Student: The target is large ribosomal subunit protein uL29: MTILHPSEIRDMTPAEREAELEELETELLNSKAVQAAGGAPEDPGRIKEIRRAIARIKTIQREEGDLE

The starting binder is a nanobody: QVQLQESGGGLVQSGGSLRLSCAASRNILSFISIGWYRQAPGNQRELVASIWNSGTTVYVDSVKGRFTISRDIAENTVYLQMNSLNPEDTAVYYCKGRDYENYESHSYWGKGTQVTVSS

In silico complex, binder last:
Amino acid sequence: MTILHPSEIRDMTPAEREAELEELETELLNSKAVQAAGGAPEDPGRIKEIRRAIARIKTIQREEGDLE
Amino acid sequence: QVQLQESGGGLVQSGGSLRLSCAASRNILSFISIGWYRQAPGNQRELVASIWNSGTTVYVDSVKGRFTISRDIAENTVYLQMNSLNPEDTAVYYCKGRDYENYESHSYWGKGTQVTVSS
Repeated sequence: MTILHPSEIRDMTPAEREAELEELETELLNSKAVQAAGGAPEDPGRIKEIRRAIARIKTIQREEGDLE
Repeated sequence: QVQLQESGGGLVQSGGSLRLSCAASRNILSFISIGWYRQAPGNQRELVASIWNSGTTVYVDSVKGRFTISRDIAENTVYLQMNSLNPEDTAVYYCKGRDYENYESHSYWGKGTQVTVSS
């Protein structure tokens, strides 16, 4: 099971991939900030899938040459 | 059940303006992104503009400086202001919402609204 399939990422434009990546990385950063402030951690399963999605986006950005 | 409803399409002369609206049946901040796509006959749907939950916007190069995506959170509505229209902008315009519910990506499409730009 995966939160974001590679085919969906390949259908995005380079600008969309960058925006998606920023959104997901912000979600992870906010989860860390909440935990550091003593709050309840985010669902580990969701965090794992977000990390997988981030990795897939970065791989596809490299394959597609988004950053030249 | 998620519903997106487009309005504001029509016939306009080249150089004219239109504003499209996409009314959502759910809080628009519950989507990771909401965007506008268009499809001319014989072509694939293409991105026009999209806005992420954070407020980040993305535009395709052919509409930069002419189109503006915006939202009214209280009205659960996303807008596309289209200025300096030309015949190449003629297409059916679709609203698309995306979320990550249940550990999966989901996409929701409106029914589309026709925009026709005459020379």

Tutor: Every structure and binding verdict here comes from computational prediction, not from measurement.

Student: Numbering sequentially along each chain, is the binder's Thr56Arg with Tyr103Asn affinity-enhancing, affinity-reducing or affinity-neutral?

Tutor: Strongly affinity-reducing, as predicted. In the starting binder, Thr56 in CDR2 grazes the target's Ala19 and Glu22. Tyr103 in CDR3 pairs backbones with target Ile3, hydrogen-bonds to Asp43 and rests against Gly45 and Arg46. The variant has no reliable pose, so neither replacement can be singled out.

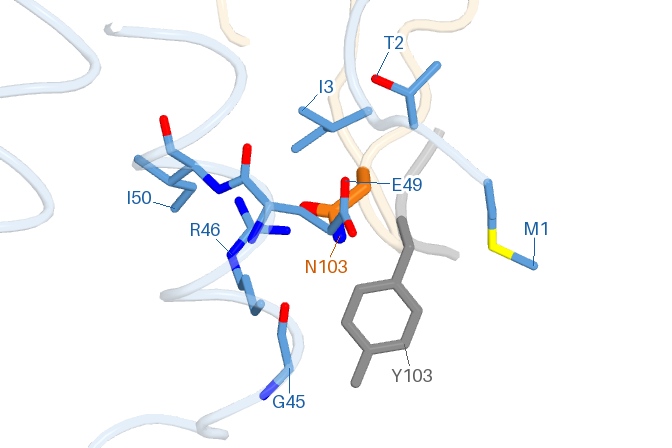
Tyr103Asn laid onto the earlier pose near target Ile3, Gly45 and Arg46, with the old side chain gray, the new one orange and target residues blue. In every panel, a dashed line is a polar contact in that particular model; the description keeps to bonds found in a majority of the models.

Student: Suppose someone swaps in Asn102Gly and Tyr103Asn. Is that an upgrade?

Tutor: No, more of a wash in the model. CDR3 position 102 has no lasting target contact either way. Asn103 gives up tyrosine's contacts with target Ile3, Asp43 and Gly45, but stays against Arg46 and hydrogen-bonds to it, so the ring seems dispensable. The starting design remains the incumbent.

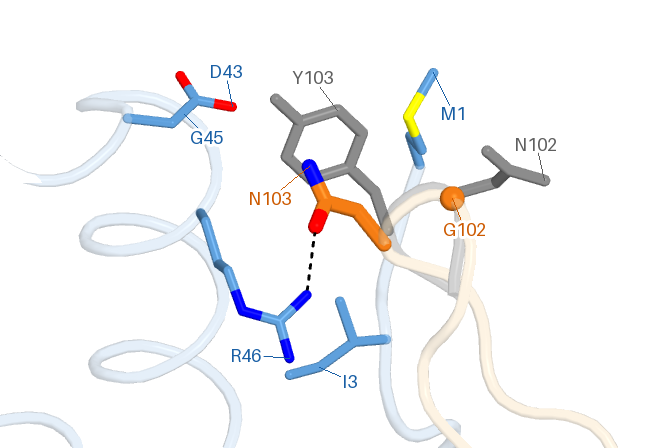
Tyr103Asn and Asn102Gly, with target Ile3, Asp43, Gly45 and Arg46.

Student: Could you say whether Ser54Arg with Ser105Val is favourable?

Tutor: No, it is predicted to be very unfavourable. Ser54 in CDR2 hydrogen-bonds to target Glu23 through backbone and side chain, while Ser105 in CDR3 pairs backbones with target Ile3 and hydrogen-bonds to Glu8. Valine has no hydroxyl to offer and arginine is much bulkier than serine, but without a dependable pose these are only possible causes.

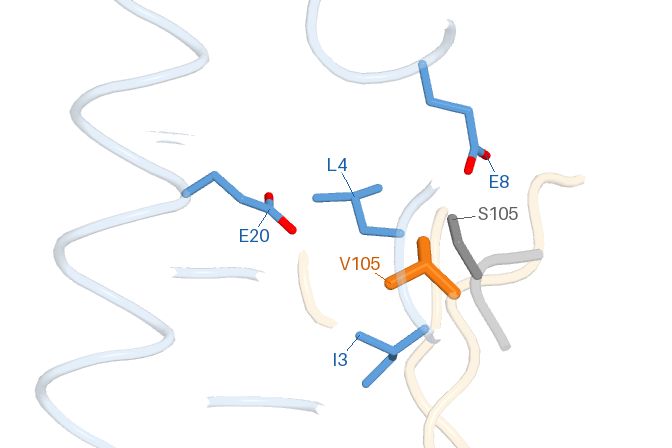
Ser105Val overlaid on the earlier pose, near target Ile3, Leu4 and Glu8.

Student: Characterise the effect of Asn53Tyr with Tyr100His.

Tutor: Unfavourable: predicted binding suffers greatly. Asn53 in CDR2 only brushes target Glu23. Tyr100 in CDR3 nestles against the target's hydrophobic Ile3, Leu4 and Leu24, hydrogen-bonds to Glu20 and makes a backbone hydrogen bond to Arg46. The variant cannot be placed with confidence, leaving each replacement's part unknown.

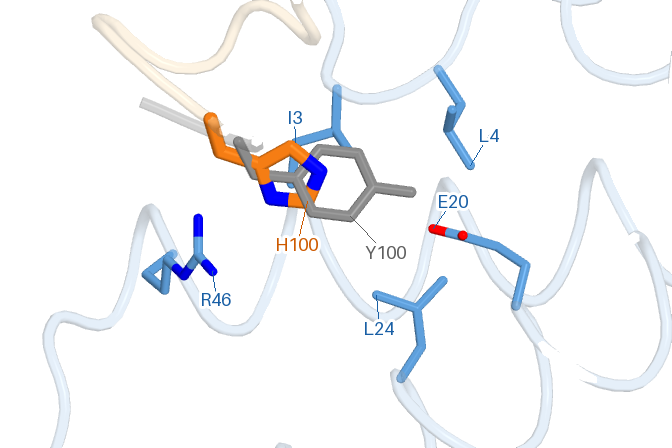
Tyr100His among target Ile3, Leu4, Glu20, Leu24 and Arg46.

Student: How would you categorise Asn53Arg with Val58Phe?

Tutor: Sharply affinity-reducing, by the computation. The binder's Asn53 is marginal, while Val58 in CDR2 sits against Ala15 on a target helix. Phenylalanine may be too large for that spot, though no trustworthy pose emerges and the arginine could equally be responsible.

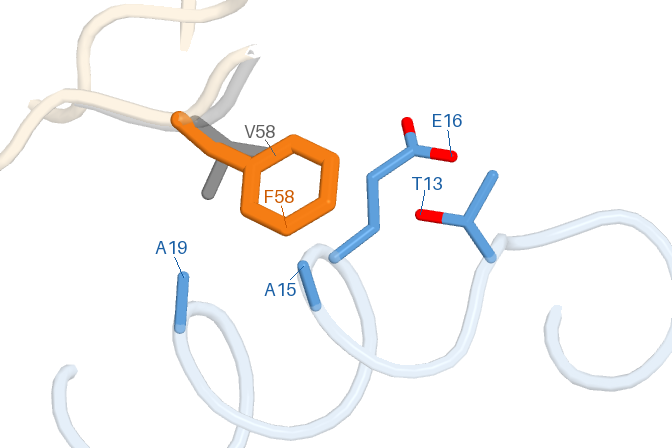
Val58Phe superimposed on the earlier pose, beside target Ala15, Glu16 and Ala19.

Student: Would swapping in Thr56Trp and Glu104Trp be an upgrade?

Tutor: No, a large predicted downgrade. Binder Thr56 lies at the fringe of the interface, and Glu104 in CDR3 only skims the target's Met1, Thr2 and Ile3. The variant finds no convincing pose. Such light contacts do not explain the loss, though they need not imply room for tryptophan.

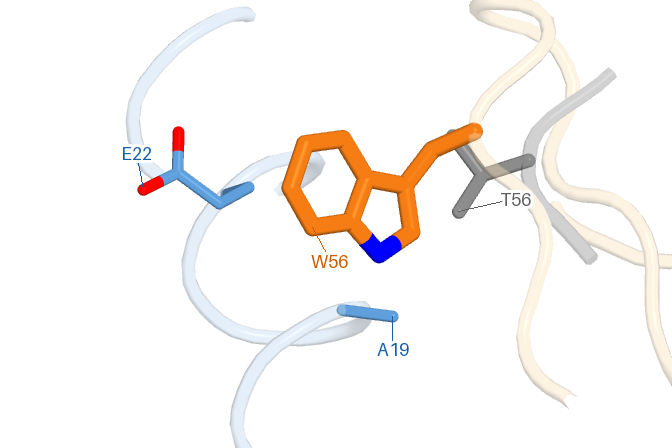
Thr56Trp beside target Ala19 and Glu22.

Student: Is Tyr100Val with Glu104His a favourable change?

Tutor: No, highly unfavourable as modelled, with no settled pose. Valine cannot reproduce tyrosine's side-chain hydrogen bond to target Glu20 and probably reaches less of the Ile3, Leu4 and Leu24 patch. Any contribution from the binder's His104 cannot be separated out.

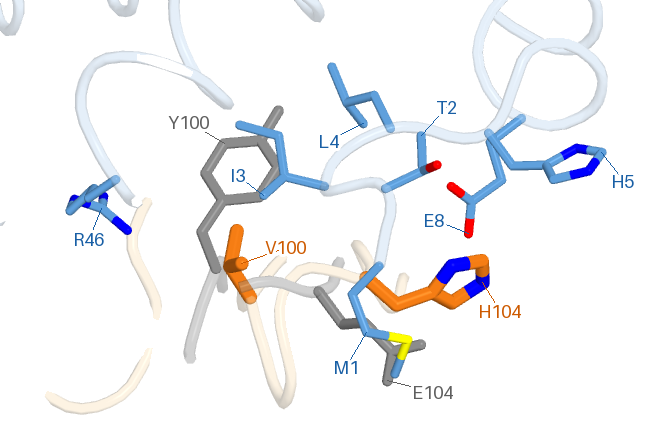
Tyr100Val and Glu104His, with target Met1, Ile3, Leu4 and Arg46.

Student: What effect do Glu101Ala and Tyr103His have?

Tutor: Neutral: expected binding is about unaltered, and the incumbent stays. CDR3 position 101 makes no stable target contact as either residue. His103 loses the backbone pairing with target Ile3 but still hydrogen-bonds to Asp43 and lies against Gly45 and Arg46. A smaller polar ring apparently does much the same job.

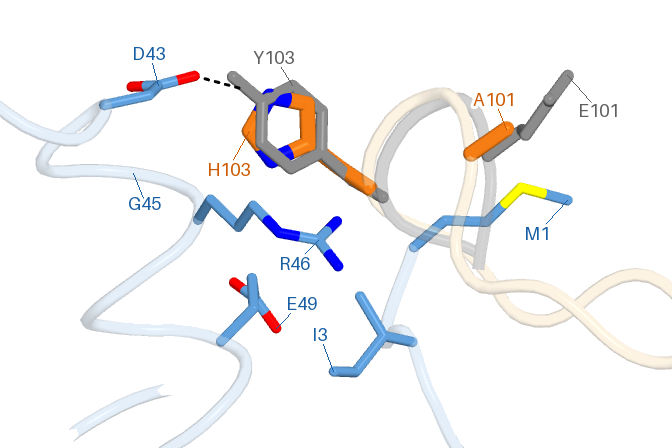
Tyr103His and Glu101Ala, with target Asp43, Gly45 and Arg46.

Student: Categorise Trp52Thr with Tyr100Arg.

Tutor: Heavily affinity-reducing, in the prediction. Trp52 in CDR2 spreads across the target's helical Glu16, Ala19, Glu20 and Glu23 and hydrogen-bonds to Glu20. Threonine is too small to cover that surface, and Arg100 would bring charge to the hydrophobic patch. Either might explain why no credible pose appears.

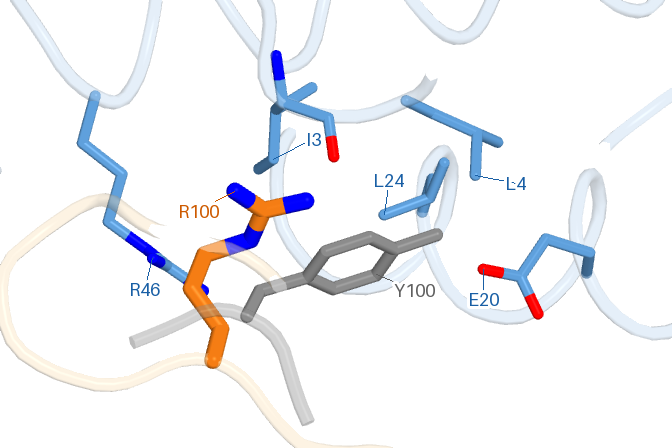
Tyr100Arg laid onto the earlier pose, among target Ile3, Leu4, Glu20 and Leu24.

Student: Suppose Ser54Asn and Glu104Gly go in. Is that an upgrade?

Tutor: No, a steep downgrade in modelled binding. Asparagine may not match serine's hydrogen-bond geometry at target Glu23, and glycine may loosen CDR3 near the target's N-terminus. The variant's placement is too uncertain to check either idea.

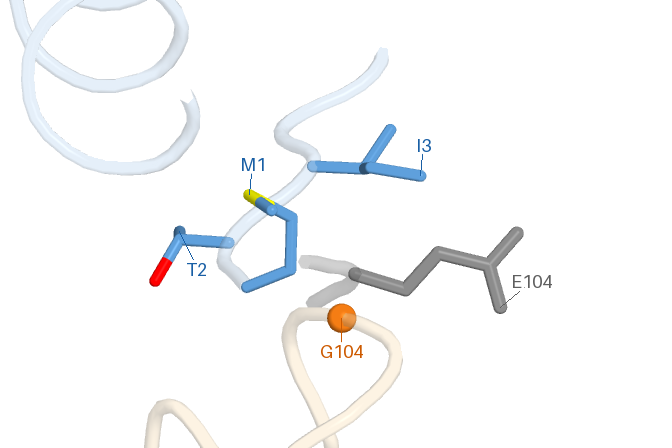
Glu104Gly near target Met1, Thr2 and Ile3.

Student: Could you say whether Ser54His with Thr56Ser is favourable?

Tutor: No, the prediction is very unfavourable, with no dependable pose. Thr56Ser removes just a methyl group from a lightly engaged position, so suspicion leans towards histidine disturbing the bonds to target Glu23. That remains an inference.

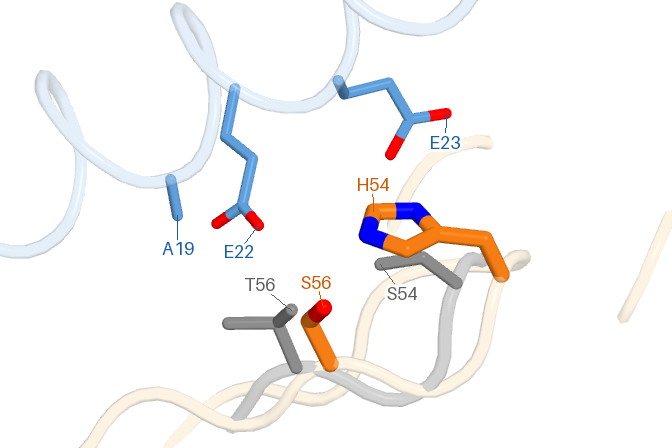
Ser54His and Thr56Ser beside target Ala19, Glu22 and Glu23.

Student: Characterise the effect of Ser54Leu with Glu104Lys.

Tutor: Favourable: predicted binding improves, and this variant becomes the incumbent. Leu54 loses serine's side-chain bond to target Glu23 but keeps the backbone one, and now lies against Glu22, Glu23 and Thr26. Even glutamates offer nonpolar stems, which may suit leucine. Lys104 settles against target Met1.

Elsewhere, binder Asn53 gains a backbone hydrogen bond to target Glu23 and binder Thr56 meets target Ala19, while binder Trp52 loses its packing against target Glu20. The credit belongs to the pair.

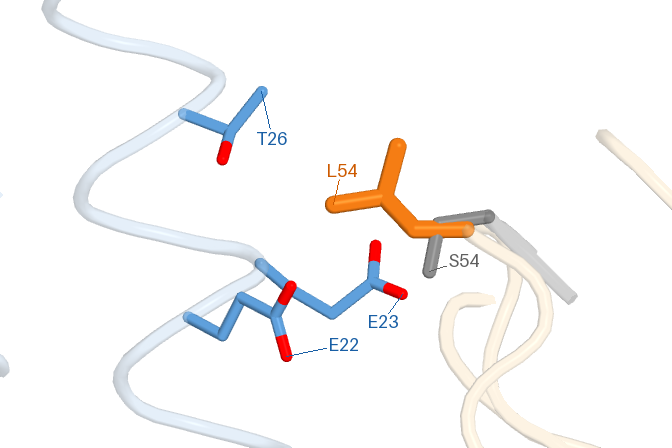
Ser54Leu with target Glu22, Glu23 and Thr26.

Student: Which category fits Leu54Asn with Ser105Ala?

Tutor: Severely affinity-reducing against the new incumbent, as computed. Asparagine would presumably forfeit leucine's nonpolar fit along the target helix, and alanine lacks the hydroxyl that bonds to target Glu8. There is no reliable pose to show which matters more.

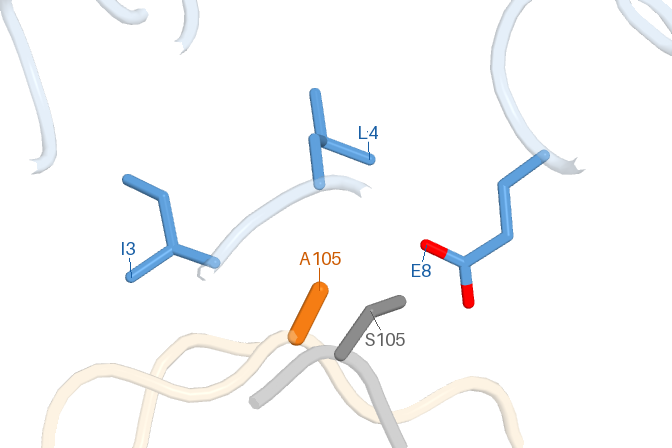
Ser105Ala near target Ile3, Leu4 and Glu8.

Student: Would Thr56Arg with Tyr100His be an upgrade?

Tutor: Yes, a large predicted upgrade, and both replacements join the incumbent. Arg56 stays against target Ala19 and turns threonine's hydrogen bond with Glu22 into a salt bridge, a natural match for this acidic helix. His100 lets go of target Leu4 and Leu24 but retains the Ile3 packing and Glu20 hydrogen bond. It also bonds to the backbone of Ile3 and, through its own backbone, to Arg46.

Binder Trp52 trades its hydrogen bond to target Glu20 for packing, and binder Tyr103 and Ser105 lose their backbone pairing with target Ile3. Both replacements appear in earlier variants that fare badly, so their value seems to depend on the accompanying residues.

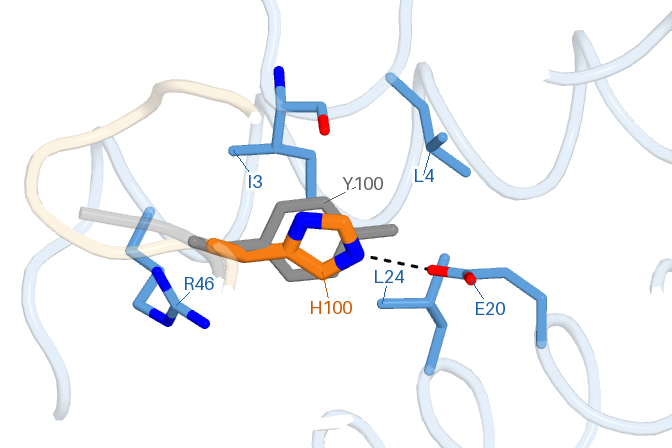
Tyr100His with target Ile3, Leu4, Glu20, Leu24 and Arg46.

Student: Is His100Tyr with Tyr103His favourable?

Tutor: No, strongly unfavourable in the model. Tyr100 regains target Leu4 and Leu24 and presses on Glu20, but loses histidine's bond to the Ile3 backbone. His103 keeps most of tyrosine's contacts, dropping the packing against target Asp43 and adding a bond to the Arg46 backbone. Binder Ile32 also reaches target Glu20, and binder Ser105 pairs with target Ile3 again.

These contacts hardly explain so large a fall. Since His103 is tolerated earlier, a preference for His100 in this setting is plausible but unproven.

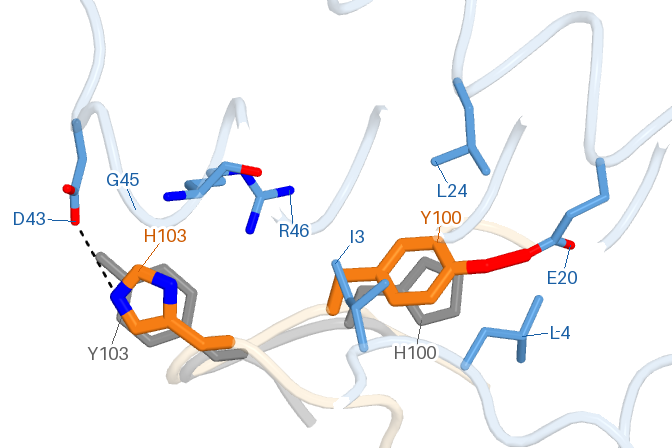
His100Tyr and Tyr103His, with target Ile3, Glu20, Asp43 and Arg46.

Student: How would you characterise Ile32Val with Tyr103Asn?

Tutor: Favourable: computed binding improves, making this the incumbent. Val32 in CDR1 rests against target Glu23 as isoleucine does. Asn103 leaves target Asp43 and Gly45, staying against Arg46 and hydrogen-bonding to it. Binder His100 loses its bond to the target's Ile3 backbone, so that bond seems inessential. The contacts give no clear reason for the gain, and neither replacement is isolated.

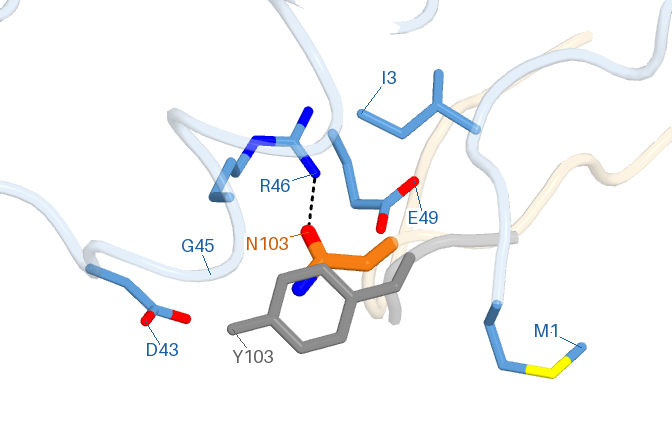
Tyr103Asn near target Asp43, Gly45 and Arg46.

Student: Categorise Leu54Tyr with His100Gln.

Tutor: Greatly affinity-reducing, by prediction, and the pose is unresolved. Tyrosine may be too large for leucine's place against target Glu22, Glu23 and Thr26. Flexible glutamine may also substitute poorly for a ring between target Ile3 and Glu20.

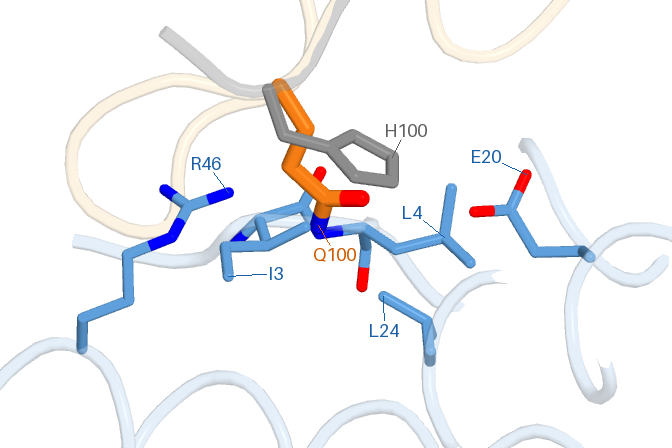
His100Gln overlaid on the earlier pose, near target Ile3, Glu20 and Arg46.

Student: Suppose someone swaps in Lys104His and Ser105Tyr. Is that an upgrade?

Tutor: No, a predicted downgrade. His104 keeps lysine's contact with target Met1. Tyr105 lies against target Leu4 and Glu8, but loses serine's hydrogen bond to Glu8 and its backbone pairing, which in the incumbent is with target Thr2. The added packing may not repay those bonds, though His104 could contribute too.

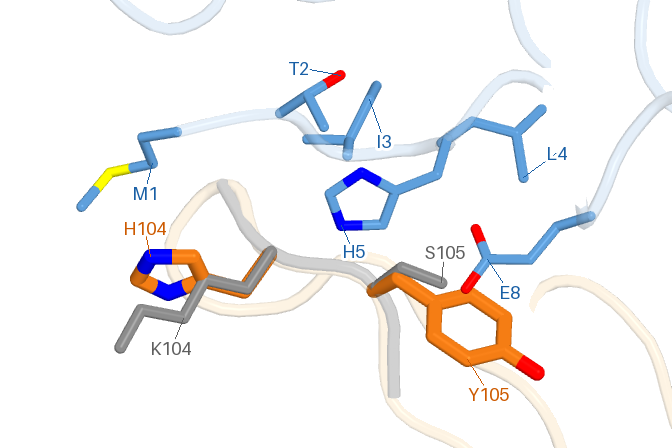
Ser105Tyr and Lys104His, with target Met1, Thr2, Leu4 and Glu8.

Student: Which design comes out best overall?

Tutor: The one carrying Ile32Val, Ser54Leu, Thr56Arg, Tyr100His, Tyr103Asn and Glu104Lys. It is predicted to bind far better than the start, with a confidently modelled interface.

Its sequence is: QVQLQESGGGLVQSGGSLRLSCAASRNILSFVSIGWYRQAPGNQRELVASIWNLGRTVYVDSVKGRFTISRDIAENTVYLQMNSLNPEDTAVYYCKGRDHENNKSHSYWGKGTQVTVSS

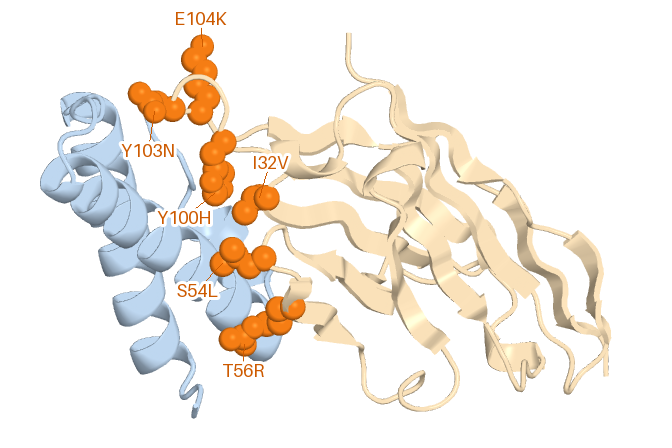
The whole final complex, with the target pale blue, the binder pale orange and side chains that differ from the start as orange spheres.

Student: What does this target want from a binder?

Tutor: Along the target's acidic helix, the predictions favour nonpolar packing alongside well-placed positive charge. Binder Trp52 covers the stretch from target Glu16 to Glu23, and binder Leu54 extends the cover to target Thr26. The binder's Val32, Val58 and framework Leu47 add packing, while its Arg56 and Arg98 form salt bridges with target Glu22 and Glu20 respectively.

Around the target's N-terminus and Arg46, they mostly favour compact polar side chains in CDR3: His100 for target Ile3 and Glu20, Asn103 for target Arg46, and Ser105 for target Glu8 and the Thr2 backbone. Binder Lys104 lies against target Met1, and binder positions 101 to 103 appear fairly tolerant.

They disfavour variants that shrink the binder's Trp52, replace Ser105, put valine, arginine or glutamine at 100, or put arginine, asparagine, histidine or tyrosine at 54. The same goes for bulky residues at 53 or 58 and tryptophans at 56 and 104. Because every replacement comes paired with another, these preferences are inferences, and a residue that fares badly in one combination can fare well in another.